# Fitting a nanobody to a UPF0102 protein

An arginine on a helix stands out at this site, with several nanobody side chains gathered around it. It belongs to the target, UPF0102 protein ENS81_13935 from a Planctomycetota bacterium. All structures and binding changes here are computed, and none is measured.

Target sequence: MKLSAKARAAEDAAADFLRRRGYKIAQRNFATRLGEIDIVALDDAMVVFVEVKSRSADDFGAPEVAVDKAKRARLRRVAQLFLERHNLTDMPCRFDVIALTRAPSGEGWDIELFQDAF

Starting nanobody: QVQLQESGGGLVQAGGSLRLSCAVSGSISNIVALGWYRQAPGKQREFVASITSGGKTDYRDSVKGRFTISRDNAKNTVYLQMNSLKPEDTAVYYCNALKESALNPRKYREYWGQGTQVTVSS

Modelled complex:
Amino acid sequence: MKLSAKARAAEDAAADFLRRRGYKIAQRNFATRLGEIDIVALDDAMVVFVEVKSRSADDFGAPEVAVDKAKRARLRRVAQLFLERHNLTDMPCRFDVIALTRAPSGEGWDIELFQDAF
Amino acid sequence: QVQLQESGGGLVQAGGSLRLSCAVSGSISNIVALGWYRQAPGKQREFVASITSGGKTDYRDSVKGRFTISRDNAKNTVYLQMNSLKPEDTAVYYCNALKESALNPRKYREYWGQGTQVTVSS
Repeated sequence: MKLSAKARAAEDAAADFLRRRGYKIAQRNFATRLGEIDIVALDDAMVVFVEVKSRSADDFGAPEVAVDKAKRARLRRVAQLFLERHNLTDMPCRFDVIALTRAPSGEGWDIELFQDAF
Repeated sequence: QVQLQESGGGLVQAGGSLRLSCAVSGSISNIVALGWYRQAPGKQREFVASITSGGKTDYRDSVKGRFTISRDNAKNTVYLQMNSLKPEDTAVYYCNALKESALNPRKYREYWGQGTQVTVSS
């Protein structure tokens, strides 16, 4: 799948953010016929499935973490496939959301992390 | 605001070593990670190494085993020891800080230094 330049920059920034928080990046853009997970990361023994959202400055104060019930079910099935493929089904896991907004200076990002968002 | 000032760059022959320093000043409370990135001409800036406030480190695969990130909390300085340098390591190296907001611990901001040039000749 091809991402726009803005979406690719935000996903790169999210991966960098996770590394700086001490996570290990296991995989990016894990795609199946059921759907795609943007980033899969490891926080010690926890498998973290990450949704990346790029926000404009106009999104200040908007709800950032809403994932409808159908999408949550789909992402959980995709996550299960990842766990089975890598023999990680016994490990705890969670779903996080990272929202990114370009910093006002134009350098870097303002980043919001919603752990265990669904 | 956080200010980051890199130093220690220069010209070195392949196989040589350099130690980069990054002095961190300003509003340095709640810095949760420090790191090094690099950018060669015509390429995107890329991750090199990071260290969390708890001391956990991470490295780009191509530098693992050759580069070591460390910090001196008393001096508010982060270092990158670069050994076994290769021409492919030639780039401007940038120090980066990730600061957590005191008012909203879910929010973070990045800060960047101005960079220091490392040139590795064959």

Numbering runs sequentially along each chain, without an antibody scheme. The arginine is Arg20, and its helix also carries Asp16, Phe17 and Arg21. The binder's CDR3 loop touches this helix and pairs with a target strand running from Trp109 to Phe114. Every swap is in the binder, made on the best design so far and compared with it.

## Design 1

Is Lys107Phe an upgrade or a downgrade for binding?

Result: Neither; a predicted sideways move. This CDR3 lysine rests against target Glu112, and phenylalanine does the same, suggesting that the positive charge adds little. Lysine stays.

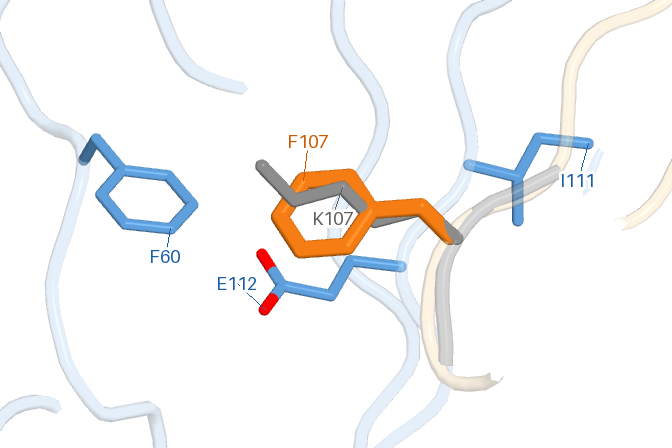
Lys107Phe near target Phe60, Ile111 and Glu112, with the old side chain gray, the new one orange and target residues blue. Only one of the repeated predictions is pictured each time, with dashes for its possible hydrogen bonds; the text counts only contacts that most of the models share.

## Design 2

Would Asp58Asn with Glu110Ile help or hurt binding?

Result: The pair is predicted to hurt and is dropped. Asp58, in CDR2, only grazes target Arg19. Glu110, in CDR3, forms a salt bridge with target Arg20 and hydrogen-bonds to the backbone of target Trp109. The variant has no reliable placement on the target. Losing the salt bridge is a plausible cause, but the swaps cannot be judged separately.

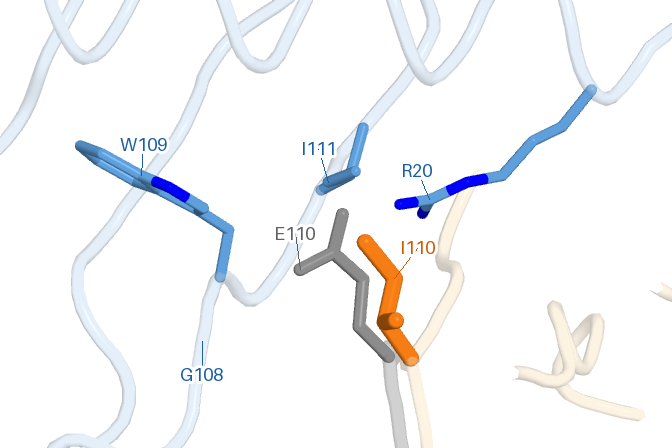
Glu110Ile with target Arg20, Gly108, Trp109 and Ile111.

## Design 3

Does Lys107Val give tighter, looser or the same binding?

Result: About the same, as modelled. Valine keeps the contact with target Glu112 and adds one with Phe60, without clear benefit. Lysine stays.

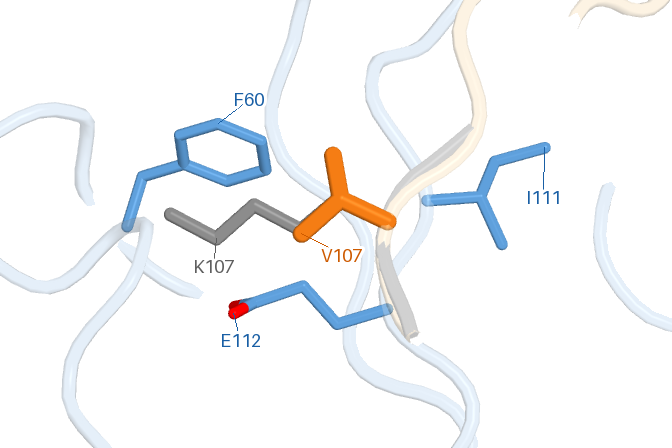
Lys107Val with target Phe60, Ile111 and Glu112.

## Design 4

Does Lys107Leu make the nanobody bind better?

Result: No, predicted binding barely changes. Leucine extends the contact from target Glu112 to Phe60 and Gly61, and binder Arg109 settles against target Asp110. Touching more surface need not improve a design, and lysine remains.

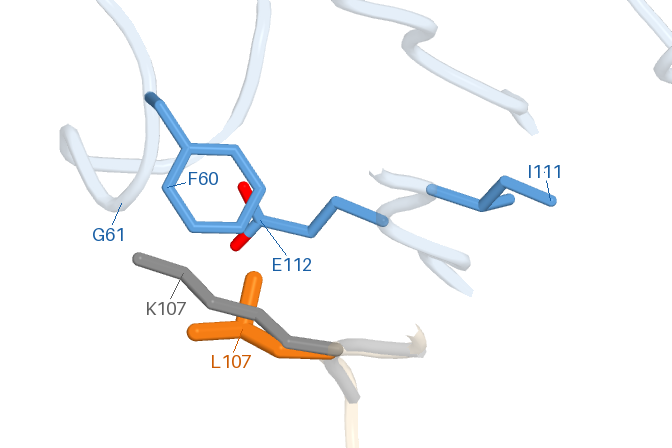
Lys107Leu with target Phe60, Gly61, Ile111 and Glu112.

## Design 5

What does Lys107Pro do to affinity?

Result: It lowers predicted affinity and is rejected. Lysine sits against target Glu112, whereas the proline variant cannot be placed with confidence. Binder residues 106 and 108 both make backbone hydrogen bonds to the target strand, and proline's rigid ring probably distorts the stretch between them.

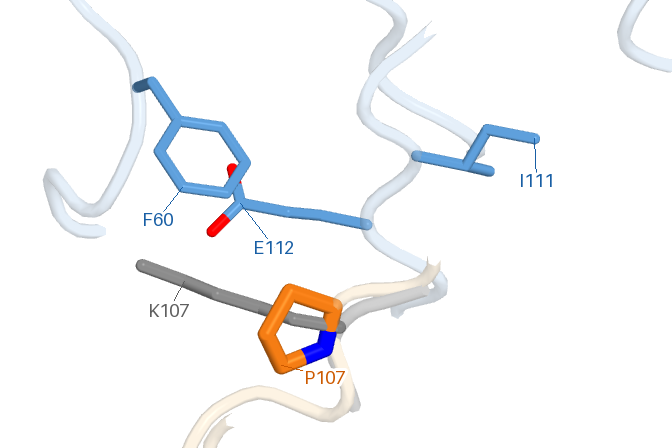
Lys107Pro with target Phe60, Ile111 and Glu112.

## Design 6

Is Thr52Tyr with Tyr108Phe an upgrade or a downgrade?

Result: A predicted upgrade, and both swaps carry forward. In CDR2, threonine only brushes target Arg20 and Gly22, while tyrosine lies against Arg20, a good partner for an aromatic ring.

In CDR3, Phe108 keeps the packing on target Phe17 and Arg21 and the backbone hydrogen bond to Ile111. It gives up the hydrogen bond to Arg21 and the packing on Ile111. Binder Tyr37 gains a hydrogen bond to target Asp16, while binder Glu110 comes near that same acid. Neither swap can take sole credit.

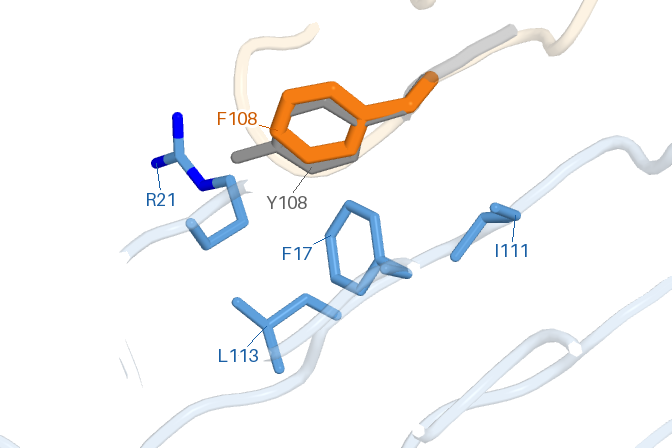
Tyr108Phe with target Phe17, Arg21, Ile111 and Leu113.

## Design 7

Would Leu98Ser help or hurt binding?

Result: It is predicted to hurt badly, so leucine stays. This CDR3 residue nestles against target Phe17 and Arg20. With small, polar serine, no dependable complex emerges, probably because that nonpolar packing is lost.

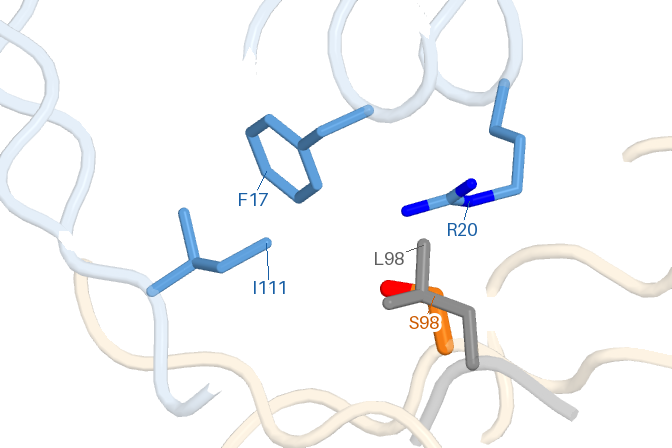
Leu98Ser with target Phe17, Arg20 and Ile111.

## Design 8

What is the verdict on Asn104Gly: tighter, looser or the same?

Result: Looser in the prediction, so asparagine stays. This CDR3 residue only skims target Glu112, and glycine makes no lasting contact. Binder Arg106 also loses its packing on target Phe114, suggesting that the more flexible loop positions it less well.

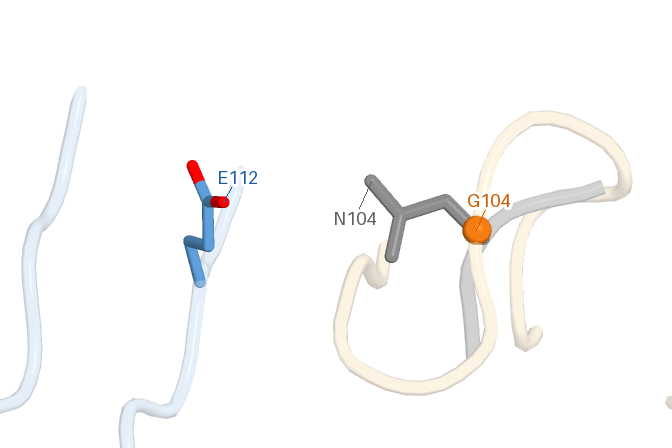
Asn104Gly with target Glu112.

## Design 9

Does Arg106Trp improve binding?

Result: No, modelled binding worsens, and arginine stays. Both residues make a backbone hydrogen bond from CDR3 to target Leu113. Arginine also lies along Leu113 and Phe114, whereas tryptophan leans on Glu112 instead. The long, flexible side chain seems to fit this nonpolar patch better than the rigid rings.

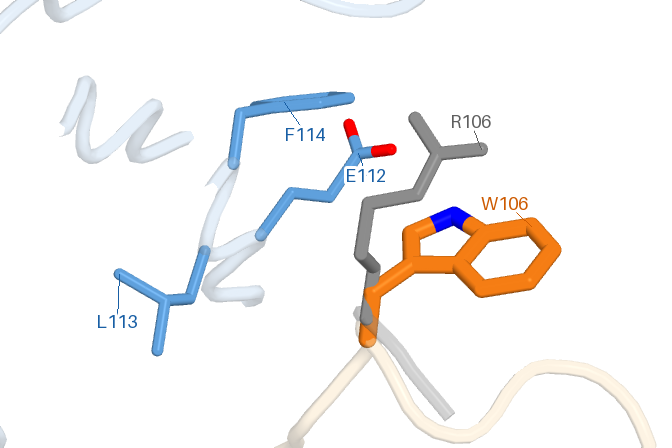
Arg106Trp with target Glu112, Leu113 and Phe114.

## Design 10

What do Ala97Ser and Arg109Lys together do to affinity?

Result: They lower it in the model and are dropped. Both lie in CDR3. Alanine makes no persistent target contact, and serine just reaches target Arg20. Lysine still touches target Asp110 but loses arginine's salt bridge to it. That loss may explain the decline, though neither swap is tried alone.

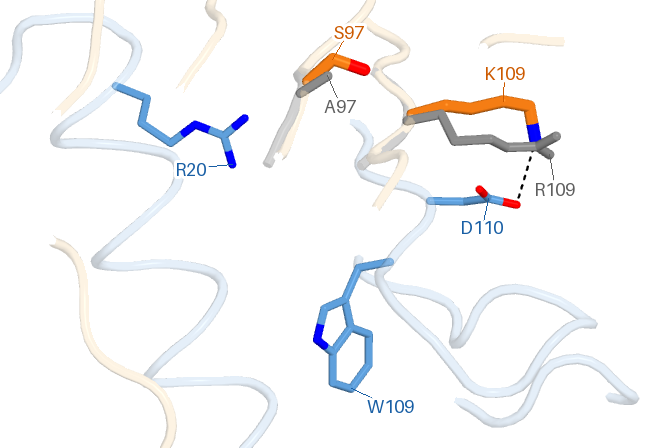
Arg109Lys and Ala97Ser with target Arg20, Trp109 and Asp110.

## Design 11

Is Glu100Arg an upgrade or a downgrade?

Result: A computed upgrade, and it carries forward. The CDR3 glutamate has no steady contact with the target. Arginine sits near target Arg21, where like charges would normally repel, so the contacts do not explain the gain.

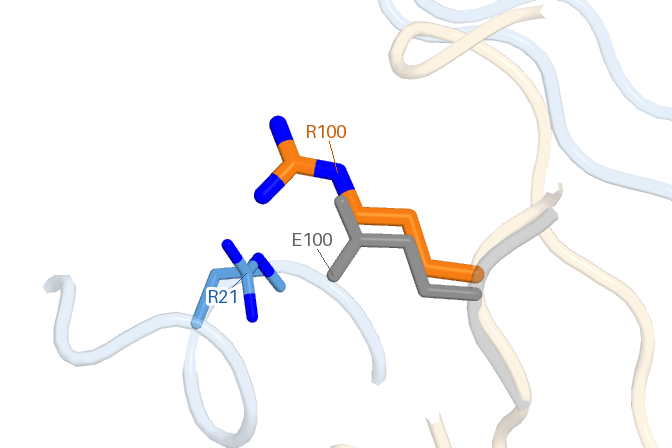
Glu100Arg with target Arg21.

## Design 12

Would Arg100Tyr help or hurt binding?

Result: It is expected to hurt a great deal, so arginine stays. Tyrosine loses the approach to target Arg21 and finds no lasting partner. Again, the contacts leave the preference for arginine unexplained.

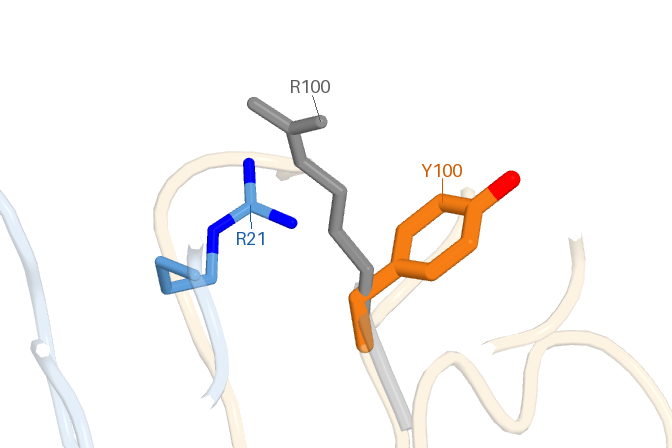
Arg100Tyr with target Arg21.

## Design 13

Does Leu98Ile give tighter, looser or the same binding?

Result: Looser, as predicted, and leucine stays. Isoleucine keeps the contact with target Phe17 but loses Arg20. Binder Glu110 loses its salt bridge to Arg20 and touches target Gly108, while binder Ser50 gains a hydrogen bond to Arg20. The two side chains are equal in size, so branching shape probably matters here.

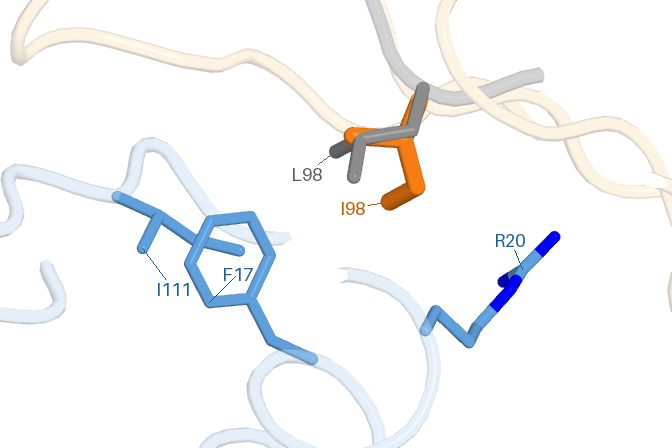
Leu98Ile with target Phe17, Arg20 and Ile111.

## Design 14

Does Phe108Gly make the nanobody bind better?

Result: No, predicted binding is far worse, and phenylalanine stays. Its ring rests on target Phe17 and Arg21 while its backbone pairs with Ile111. The glycine variant has no trustworthy placement. Tyrosine and phenylalanine both fill this spot, so the ring is probably an anchor.

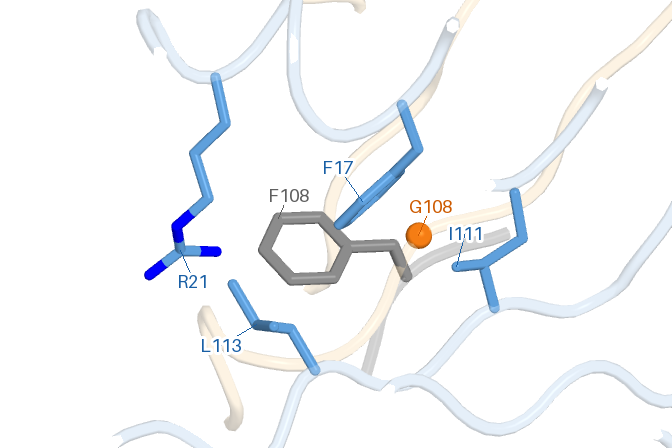
Phe108Gly with target Phe17, Arg21, Ile111 and Leu113.

## Design 15

What do Leu98Asp and Glu110Leu together do to affinity?

Result: They sharply lower predicted affinity and are rejected. Leu98 packs against target Phe17 and Arg20, while Glu110 pairs with Arg20 and binds along target Trp109. The variant cannot be positioned reliably. Putting a charge at a nonpolar contact and removing a salt bridge could each contribute.

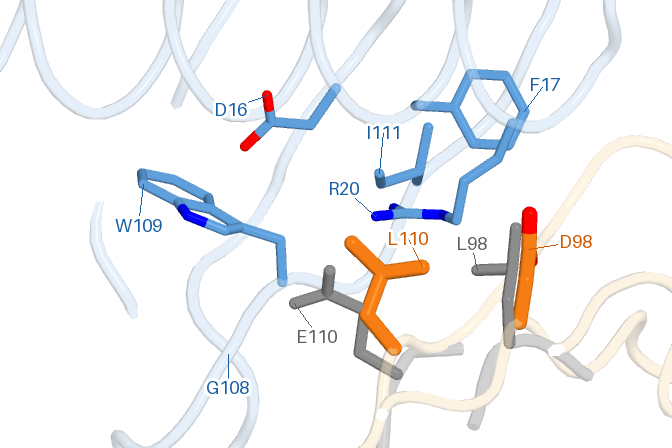
Glu110Leu and Leu98Asp with target Asp16, Phe17, Arg20, Gly108, Trp109 and Ile111.

## Design 16

Is Asn96His an upgrade or a downgrade?

Result: A predicted upgrade, and it carries forward. Asparagine, at the base of CDR3, hydrogen-bonds to target Arg20, whereas histidine makes no steady target contact. Arg20 changes partners, losing binder Leu98 and the Glu110 salt bridge. It gains packing from binder Phe47, a hydrogen bond from Tyr52 and a salt bridge with Asp58. The benefit appears indirect, with Arg20 moving to a better setting.

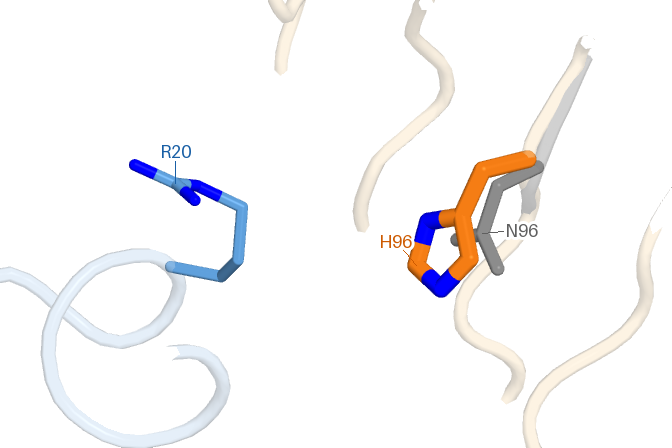
Asn96His with target Arg20.

## Design 17

Would Val32Arg help or hurt binding?

Result: It is predicted to hurt greatly, so valine stays. This CDR1 residue grazes target Arg21, and the swap puts a like charge beside it. Binder Tyr52 loses its hydrogen bond to target Arg20, although binder Arg106 gains contact with target Glu112. Repulsion may contribute, but binder Arg100 is favored near the same residue, so charge alone is an incomplete explanation.

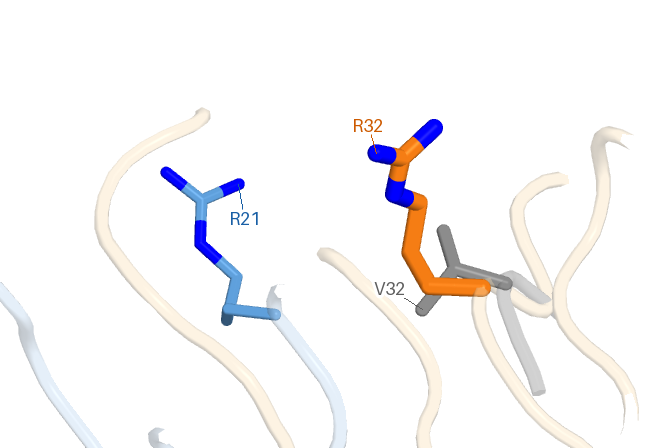
Val32Arg with target Arg21.

## The best design

Design 16 is the best overall, carrying Thr52Tyr, Asn96His, Glu100Arg and Tyr108Phe. It is predicted to bind far better than the starting nanobody, with a confidently modelled interface.

Final sequence: QVQLQESGGGLVQAGGSLRLSCAVSGSISNIVALGWYRQAPGKQREFVASIYSGGKTDYRDSVKGRFTISRDNAKNTVYLQMNSLKPEDTAVYYCHALKRSALNPRKFREYWGQGTQVTVSS

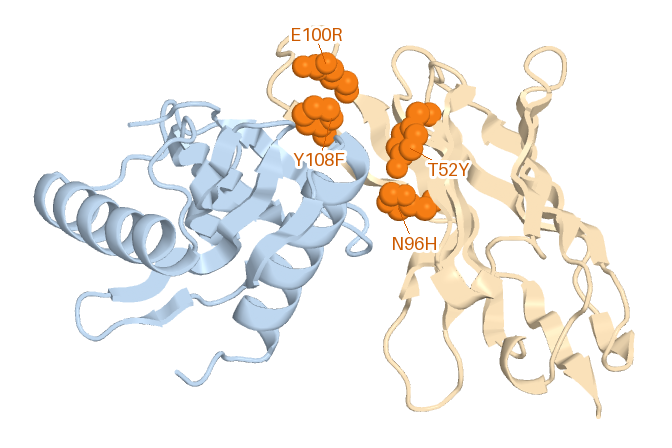
The whole final complex, with the target pale blue, the binder pale orange and side chains that differ from the start as orange spheres.

## What this target wants

The predictions favor surrounding target Arg20 with aromatic and acidic partners: binder Tyr37, Phe47, Tyr52 and Asp58, an arrangement that appears with His96. Target Phe17 is best served by leucine at binder position 98 and an aromatic ring at 108.

Along the target strand, they favor backbone pairing through binder positions 106, 108 and 110, with Arg106 against target Leu113 and Phe114 and Arg109 paired with target Asp110. Glutamate is the safer choice at binder 110, though it is only replaced alongside other swaps. Arginine is preferred at 100 for unclear reasons, while 107 accepts lysine or several nonpolar side chains.

They disfavor shrinking or reshaping binder Leu98, removing the ring at 108, and placing proline at 107, glycine at 104, tryptophan at 106, tyrosine at 100 or arginine at 32.